Fitting a helical minibinder to a DUF1476 protein

The chemical problem at this site is to cover exposed hydrophobic side chains while also accommodating the charges of both signs that surround them. The target is a DUF1476 domain-containing protein from Alphaproteobacteria, possibly just one domain of it, and the binder is a 93-residue minibinder. The structures and binding effects described here are all computed and would need confirming by experiment.

Target sequence: MSDIFRQKEAAEEAKAAQDDTRRFRQHVAMMRHFGRMIDEECGRPTTDLAEKLADIAVMHGLKGDVMAQLRPVIDASQVSIAEPRLHELLGQARREAGL

Starting binder: SSLLDRLFEAADPNDPEVKWLKKQHRMLDEAIQETIDQIEAVEADGSLGDEERKAQAEALEDKLIDLWINDYFFRKAAIEELQEIIAEQAANQ

Computed backbone of the complex, before any changes:
């Protein structure tokens, strides 16, 4: 076995680890954007849901159906935005985070 | 002291992004410690049956693994963000 094979394997593992870190940063950014957009549309301080939703991404990660995961926090904040509009804002936040 | 600790000490403590990162760091550390404490309490709870004790401990252990994974990525991301903040501060002198 040549050292080239081991070097390639190590480089692939390092790239995968860096890609996972970048994805984590993108998920946190997406939640900051989404929460900010909700805060702005509702006339709330623009750091309220931005921080709460970002905290979810940090503490738990984003898994599966993101809207279903966020719904309890959004409902607890008593936001008066229709569900189709929330999906539009989430899509915009996803694009702004580079996802 | 870790690289993350040294970067927090080097960054401007009044920078809003630095404050936000410190809060999240504390939140994760506290959640991890709380989950460890809960596992220890479940394992020591004499009122639980063996199957119930095992099921509760396994659920908490799964939660702890998820928190450790998120903490690993948070620390990596925070190092990158703090390095960017410190570099921007130096460039603005």

The binder approaches with its second and third helices. Helix 2 lies against the target's Arg32, Glu51, Ala54, Asp55, Val58 and Met59, while helix 3 runs past the target's Phe24 and Arg25. Each step makes one mutation in the binder and is compared with the best design so far.

We begin with p.Phe73Trp in helix 3, where the phenylalanine rests against the target's Asp20 and Phe24. The variant is predicted to bind more loosely than the starting design and is set aside. The tryptophan keeps both neighbours and also reaches the target's Lys15, so the contacts alone do not explain the loss. The larger ring may simply be awkward to accommodate.

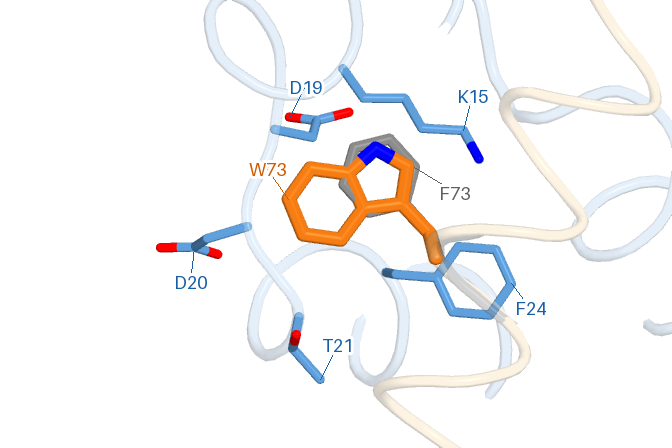
The p.Phe73Trp mutation near target Lys15, Asp20 and Phe24, with the old side chain in gray, the new one in orange and target residues in blue. The close-ups each come from a single predicted structure, whose polar contacts are dashed; the text follows the consensus of the predictions, so the two can differ.

Next, p.Gln24Ile replaces a helix 2 glutamine that lies against the target's Val58. Once it is introduced, the predicted interaction weakens sharply, and the glutamine stays. No reliable pose emerges, so we can only infer a cause. Isoleucine branches at its beta carbon, putting bulk near the backbone where this position may need a slender chain.

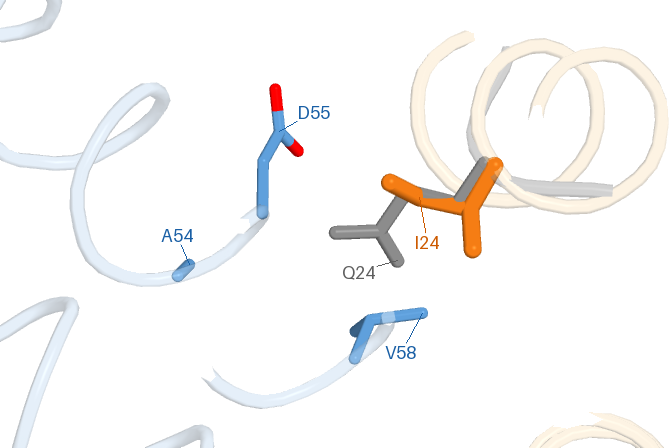
The p.Gln24Ile mutation beside target Ala54, Asp55 and Val58.

In helix 3, p.Asn70Phe changes a residue that hydrogen-bonds to the backbone of the target's Met59. This variant is expected to bind much more weakly, and it is dropped. Its placement on the target is uncertain. A phenyl ring cannot make that hydrogen bond, and it probably crowds a spot where the target's main chain comes close.

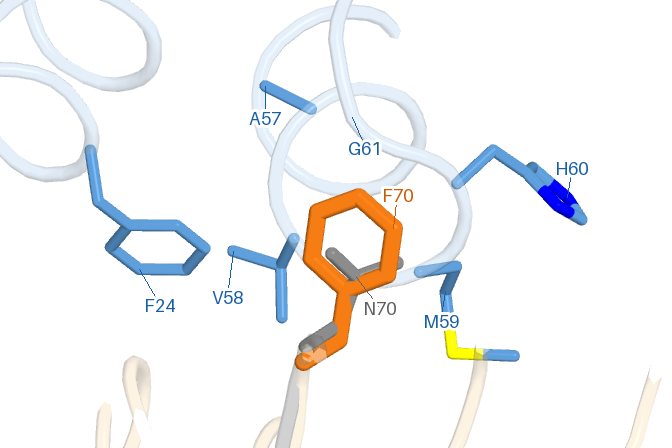
The p.Asn70Phe mutation near target Val58, Met59, His60 and Gly61.

The p.Glu81Leu mutation alters a glutamate that both lies against the target's Arg25 and forms a salt bridge with it. The binder is predicted to be looser than the best design so far, so Glu81 remains. There is no dependable pose to inspect, but leucine offers only nonpolar contact, and the lost charge pairing is the plausible cost.

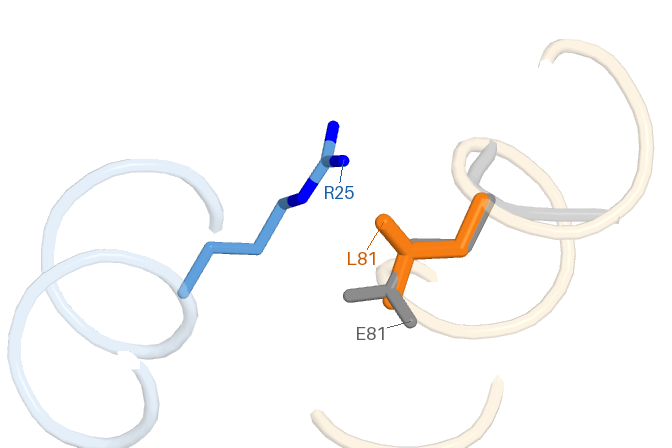
The p.Glu81Leu mutation beside target Arg25.

With p.Phe74Pro we turn to a ring that sits against the target's Phe24. Binding is predicted to fall steeply, and the mutation is discarded. The complex cannot be modelled with confidence. Proline removes the aromatic surface and, lacking an amide hydrogen, probably disturbs helix 3 as well; this step cannot separate the two effects.

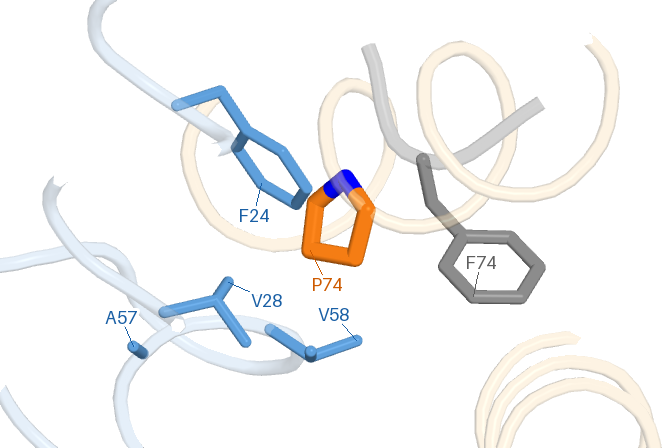
The p.Phe74Pro mutation near target Phe24, Val28 and Val58.

Back in helix 2, p.Leu28Met changes a side chain in contact with the target's Val58 and Met59. Weaker binding is expected from this variant, and the leucine is retained. Methionine touches the same residues. Elsewhere, binder Lys23 gains a salt bridge to target Glu51 and binder Phe74 reaches target Val58, while binder Met27 loses target Met59. These mixed changes give no clear explanation, though the less flexible leucine may fit this spot at lower cost.

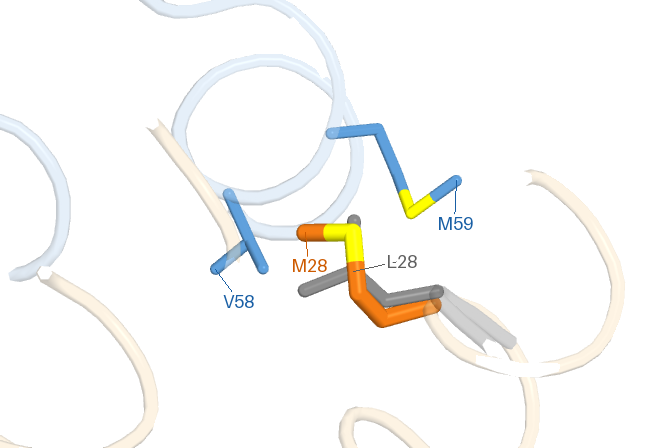
The p.Leu28Met mutation beside target Val58 and Met59.

The p.Gln24Met mutation revisits the binder glutamine that touches target Val58. The binder is computed to be tighter, and this becomes the best design so far. The methionine lies across the target's Asp55, Val58 and Met59. Around it, binder Trp20 gains a hydrogen bond to Asp55 and contact with Val58, and binder Lys23 adds a salt bridge to Glu51. Binder Met27 gives up its contact with Asp55, and binder Glu81 no longer lies against Arg25, though their salt bridge survives. Given the isoleucine result, hydrophobicity alone is evidently insufficient: an unbranched chain seems to keep glutamine's reach while presenting a greasier surface.

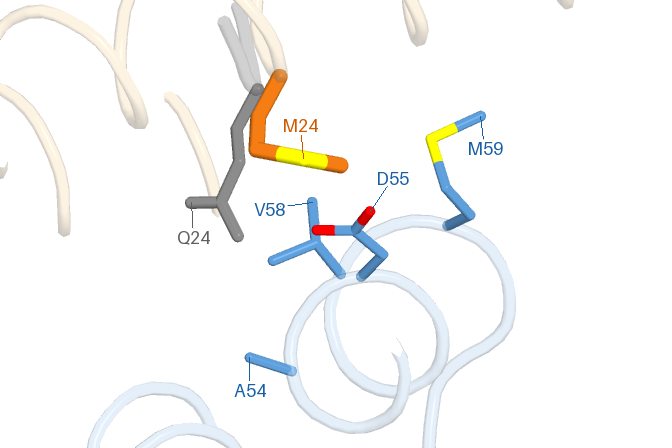
The p.Gln24Met mutation among target Ala54, Asp55, Val58 and Met59.

On this Met24 background, p.Glu84Phe replaces another salt-bridge partner of the target's Arg25. Once it is introduced, the modelled interaction weakens greatly, so the glutamate is kept. The phenylalanine finds no lasting contact with the target. The backbone of binder Ala77 picks up a hydrogen bond to Arg25, but that apparently cannot make up for the missing carboxylate.

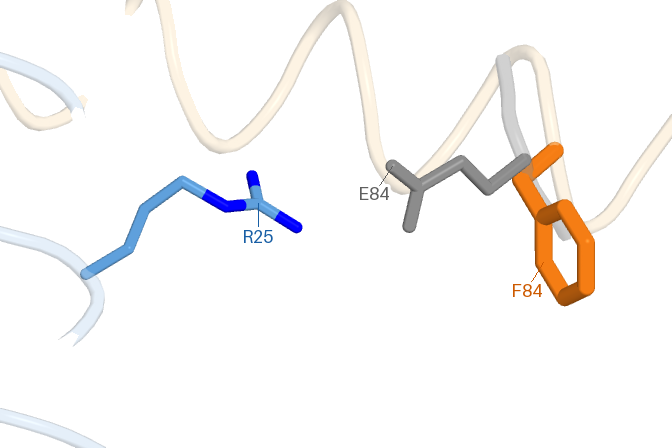
The p.Glu84Phe mutation near target Arg25.

Then comes p.Phe74Ile, at a ring that now touches both Phe24 and Val58 of the target. The variant is expected to bind far more weakly and is not carried forward. No trustworthy pose is found. Isoleucine leaves the backbone's hydrogen bonding intact, which suggests that losing the ring matters in itself: a shorter, branched side chain may be unable to span the two target residues.

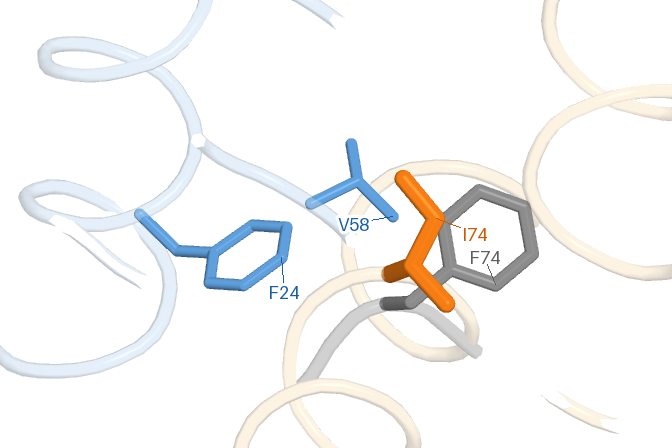
The p.Phe74Ile mutation near target Phe24 and Val58.

The p.Glu80Arg mutation reverses the charge of a residue salt-bridged to the target's Arg25. The binder is predicted to be much looser than the best design so far, which stays as it is. The new arginine lies against Arg25, bringing positive charges together, and binder Phe73 gains contact with target Thr21. Trading attraction for repulsion is the natural explanation.

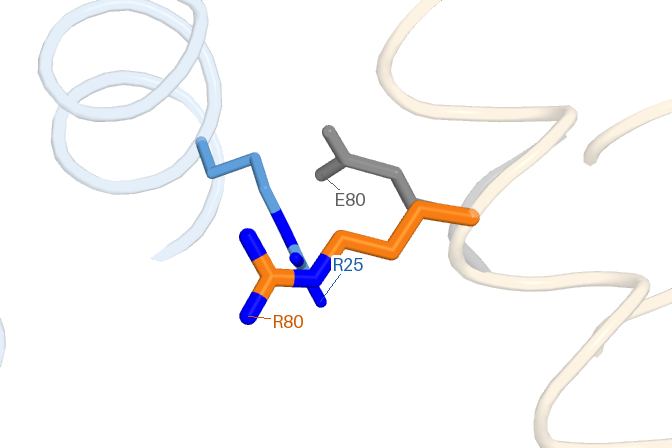
The p.Glu80Arg mutation beside target Arg25.

In helix 2, p.Ala31Leu enlarges a residue that only grazes the target's Met59. The predicted interaction weakens markedly, and we keep the alanine. The variant has no convincing pose, so the cause is uncertain, but a light contact need not mean spare room. Leucine may well collide with the target around Met59.

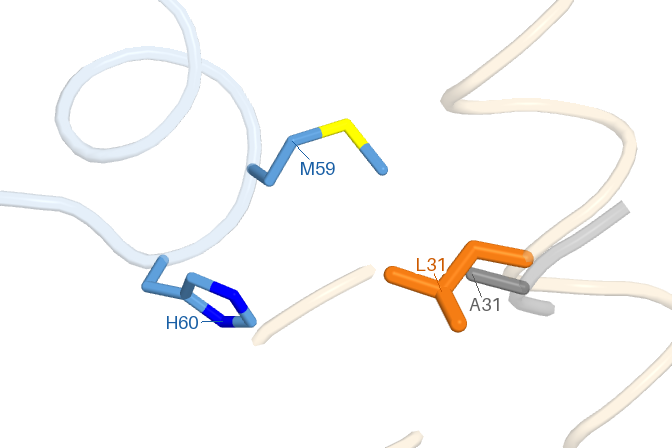
The p.Ala31Leu mutation near target Met59 and His60.

With p.Phe74Leu we return to the binder ring between target Phe24 and Val58. Much weaker binding is expected, and Phe74 stays. Leucine holds on to Phe24 but misses Val58. Binder Asn70 gains a hydrogen bond to the Val58 backbone, yet binder Trp20 and Lys23 lose their polar links to target Asp55, and binder Met24 loses target Met59. Taken with proline and isoleucine, this suggests that the ring's length and flat face help seat both binder helices.

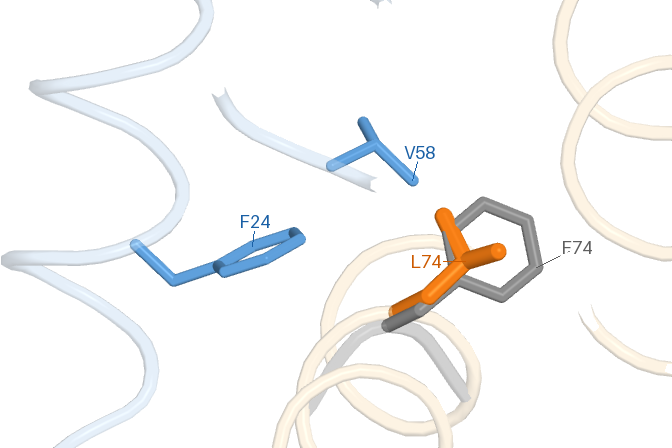
The p.Phe74Leu mutation near target Phe24 and Val58.

The p.Glu80Gln mutation puts an amide of similar size in place of the carboxylate paired with target Arg25. The binder is modelled as far looser, so the mutation is left behind. Glutamine merely brushes the target's Gln18, Thr21 and Arg25, and binder Trp20 loses contact with target Glu51. Since a neutral residue fares badly here as well as a positive one, the negative charge itself appears to be what counts.

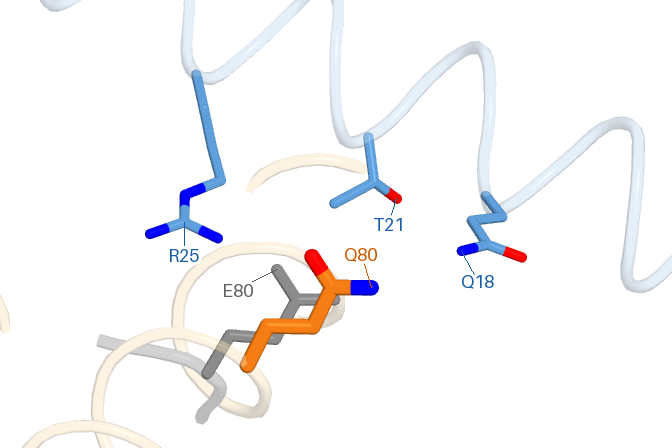
The p.Glu80Gln mutation near target Gln18, Thr21 and Arg25.

Next, p.Phe73Gln changes the binder ring that rests on target Asp20 and Phe24. Once it is introduced, the predicted interaction strengthens, and it joins Met24 in the best design so far. Glutamine keeps the contact with Phe24 and lets go of Asp20, so no added contact accounts for the gain. Perhaps a slimmer, polar side chain suits the border between an aromatic ring and an acid, which would also fit the loss predicted for tryptophan.

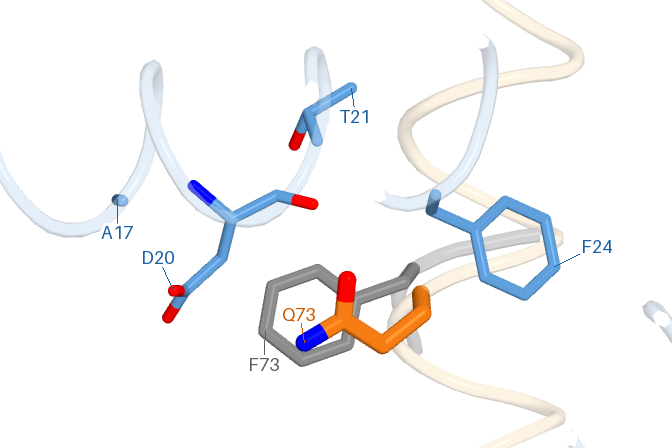
The p.Phe73Gln mutation near target Asp20, Thr21 and Phe24.

The p.Arg75Glu mutation reverses a helix 3 charge that has no persistent contact with the target. The variant is expected to bind much more weakly, and the arginine is retained. The glutamate makes no steady contact either, and binder Trp20 loses its hold on target Glu51. That hardly explains so large an effect, which might arise from altered electrostatics or from interactions within the binder.

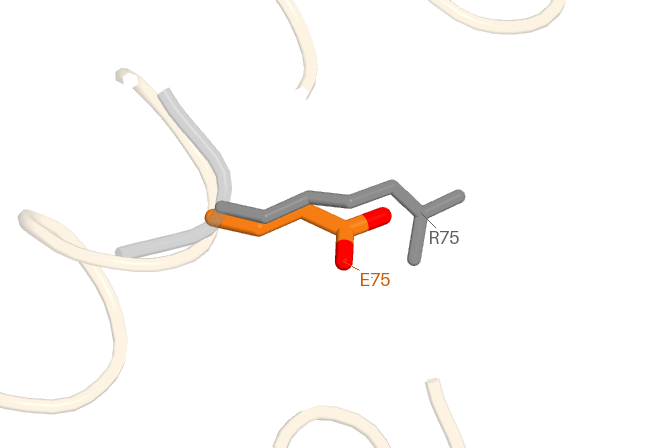
The p.Arg75Glu mutation, with no target residue close enough to be drawn.

In helix 2, p.Lys23Arg replaces a lysine that forms salt bridges with the target's Glu51 and Asp55. The binder is predicted to be tighter than the best design so far, and the mutation is kept. Arginine pairs with the same acids, while binder Met24 loses contact with target Met59. The contacts show no obvious gain, but the broad guanidinium group may bridge the carboxylates with better geometry than lysine's single amino group.

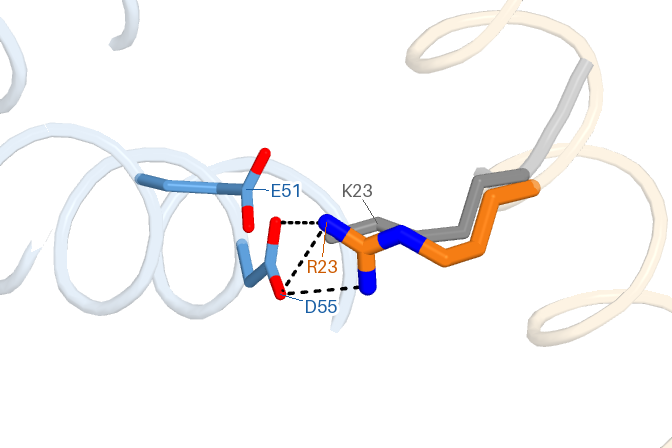
The p.Lys23Arg mutation beside target Glu51 and Asp55.

The best design overall therefore carries p.Lys23Arg, p.Gln24Met and p.Phe73Gln. It is predicted to bind far better than the starting design, and its interface is modelled with confidence.

Final binder: SSLLDRLFEAADPNDPEVKWLKRMHRMLDEAIQETIDQIEAVEADGSLGDEERKAQAEALEDKLIDLWINDYQFRKAAIEELQEIIAEQAANQ

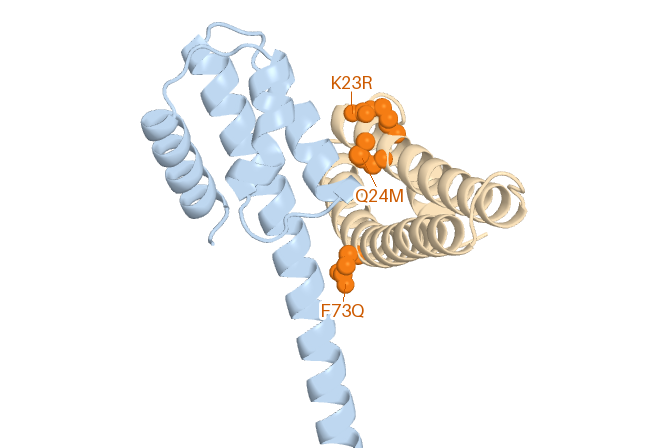
The final complex, with the target in pale blue, the binder in pale orange and the side chains that differ from the start as orange spheres.

Over the target's hydrophobic patch of Phe24, Val58 and Met59, the predictions favor closely matched shapes on the binder: an aromatic Phe74, an unbranched Met24, a leucine at 28 and a small Ala31. Binder Asn70 supplies a hydrogen bond to the target backbone, and position 73 does better with glutamine than with either ring tried. Around the patch they favor complementary charge, with binder Glu80, Glu81 and Glu84 gathered at target Arg25, and binder Arg23 spanning target Glu51 and Asp55. Binder Trp20 makes broad contact from target Val28 and Arg32 across to Val58, while binder Glu17 and Asp66 pair with target Arg32 and Lys63, although these binder positions were never varied.

The predictions argue against beta branching at binder position 24, added bulk at 31, 70 or 73, giving up the ring at 74, and removing any acid that faces target Arg25. They also favor leaving binder Arg75 in place, even though it makes no steady contact with the target.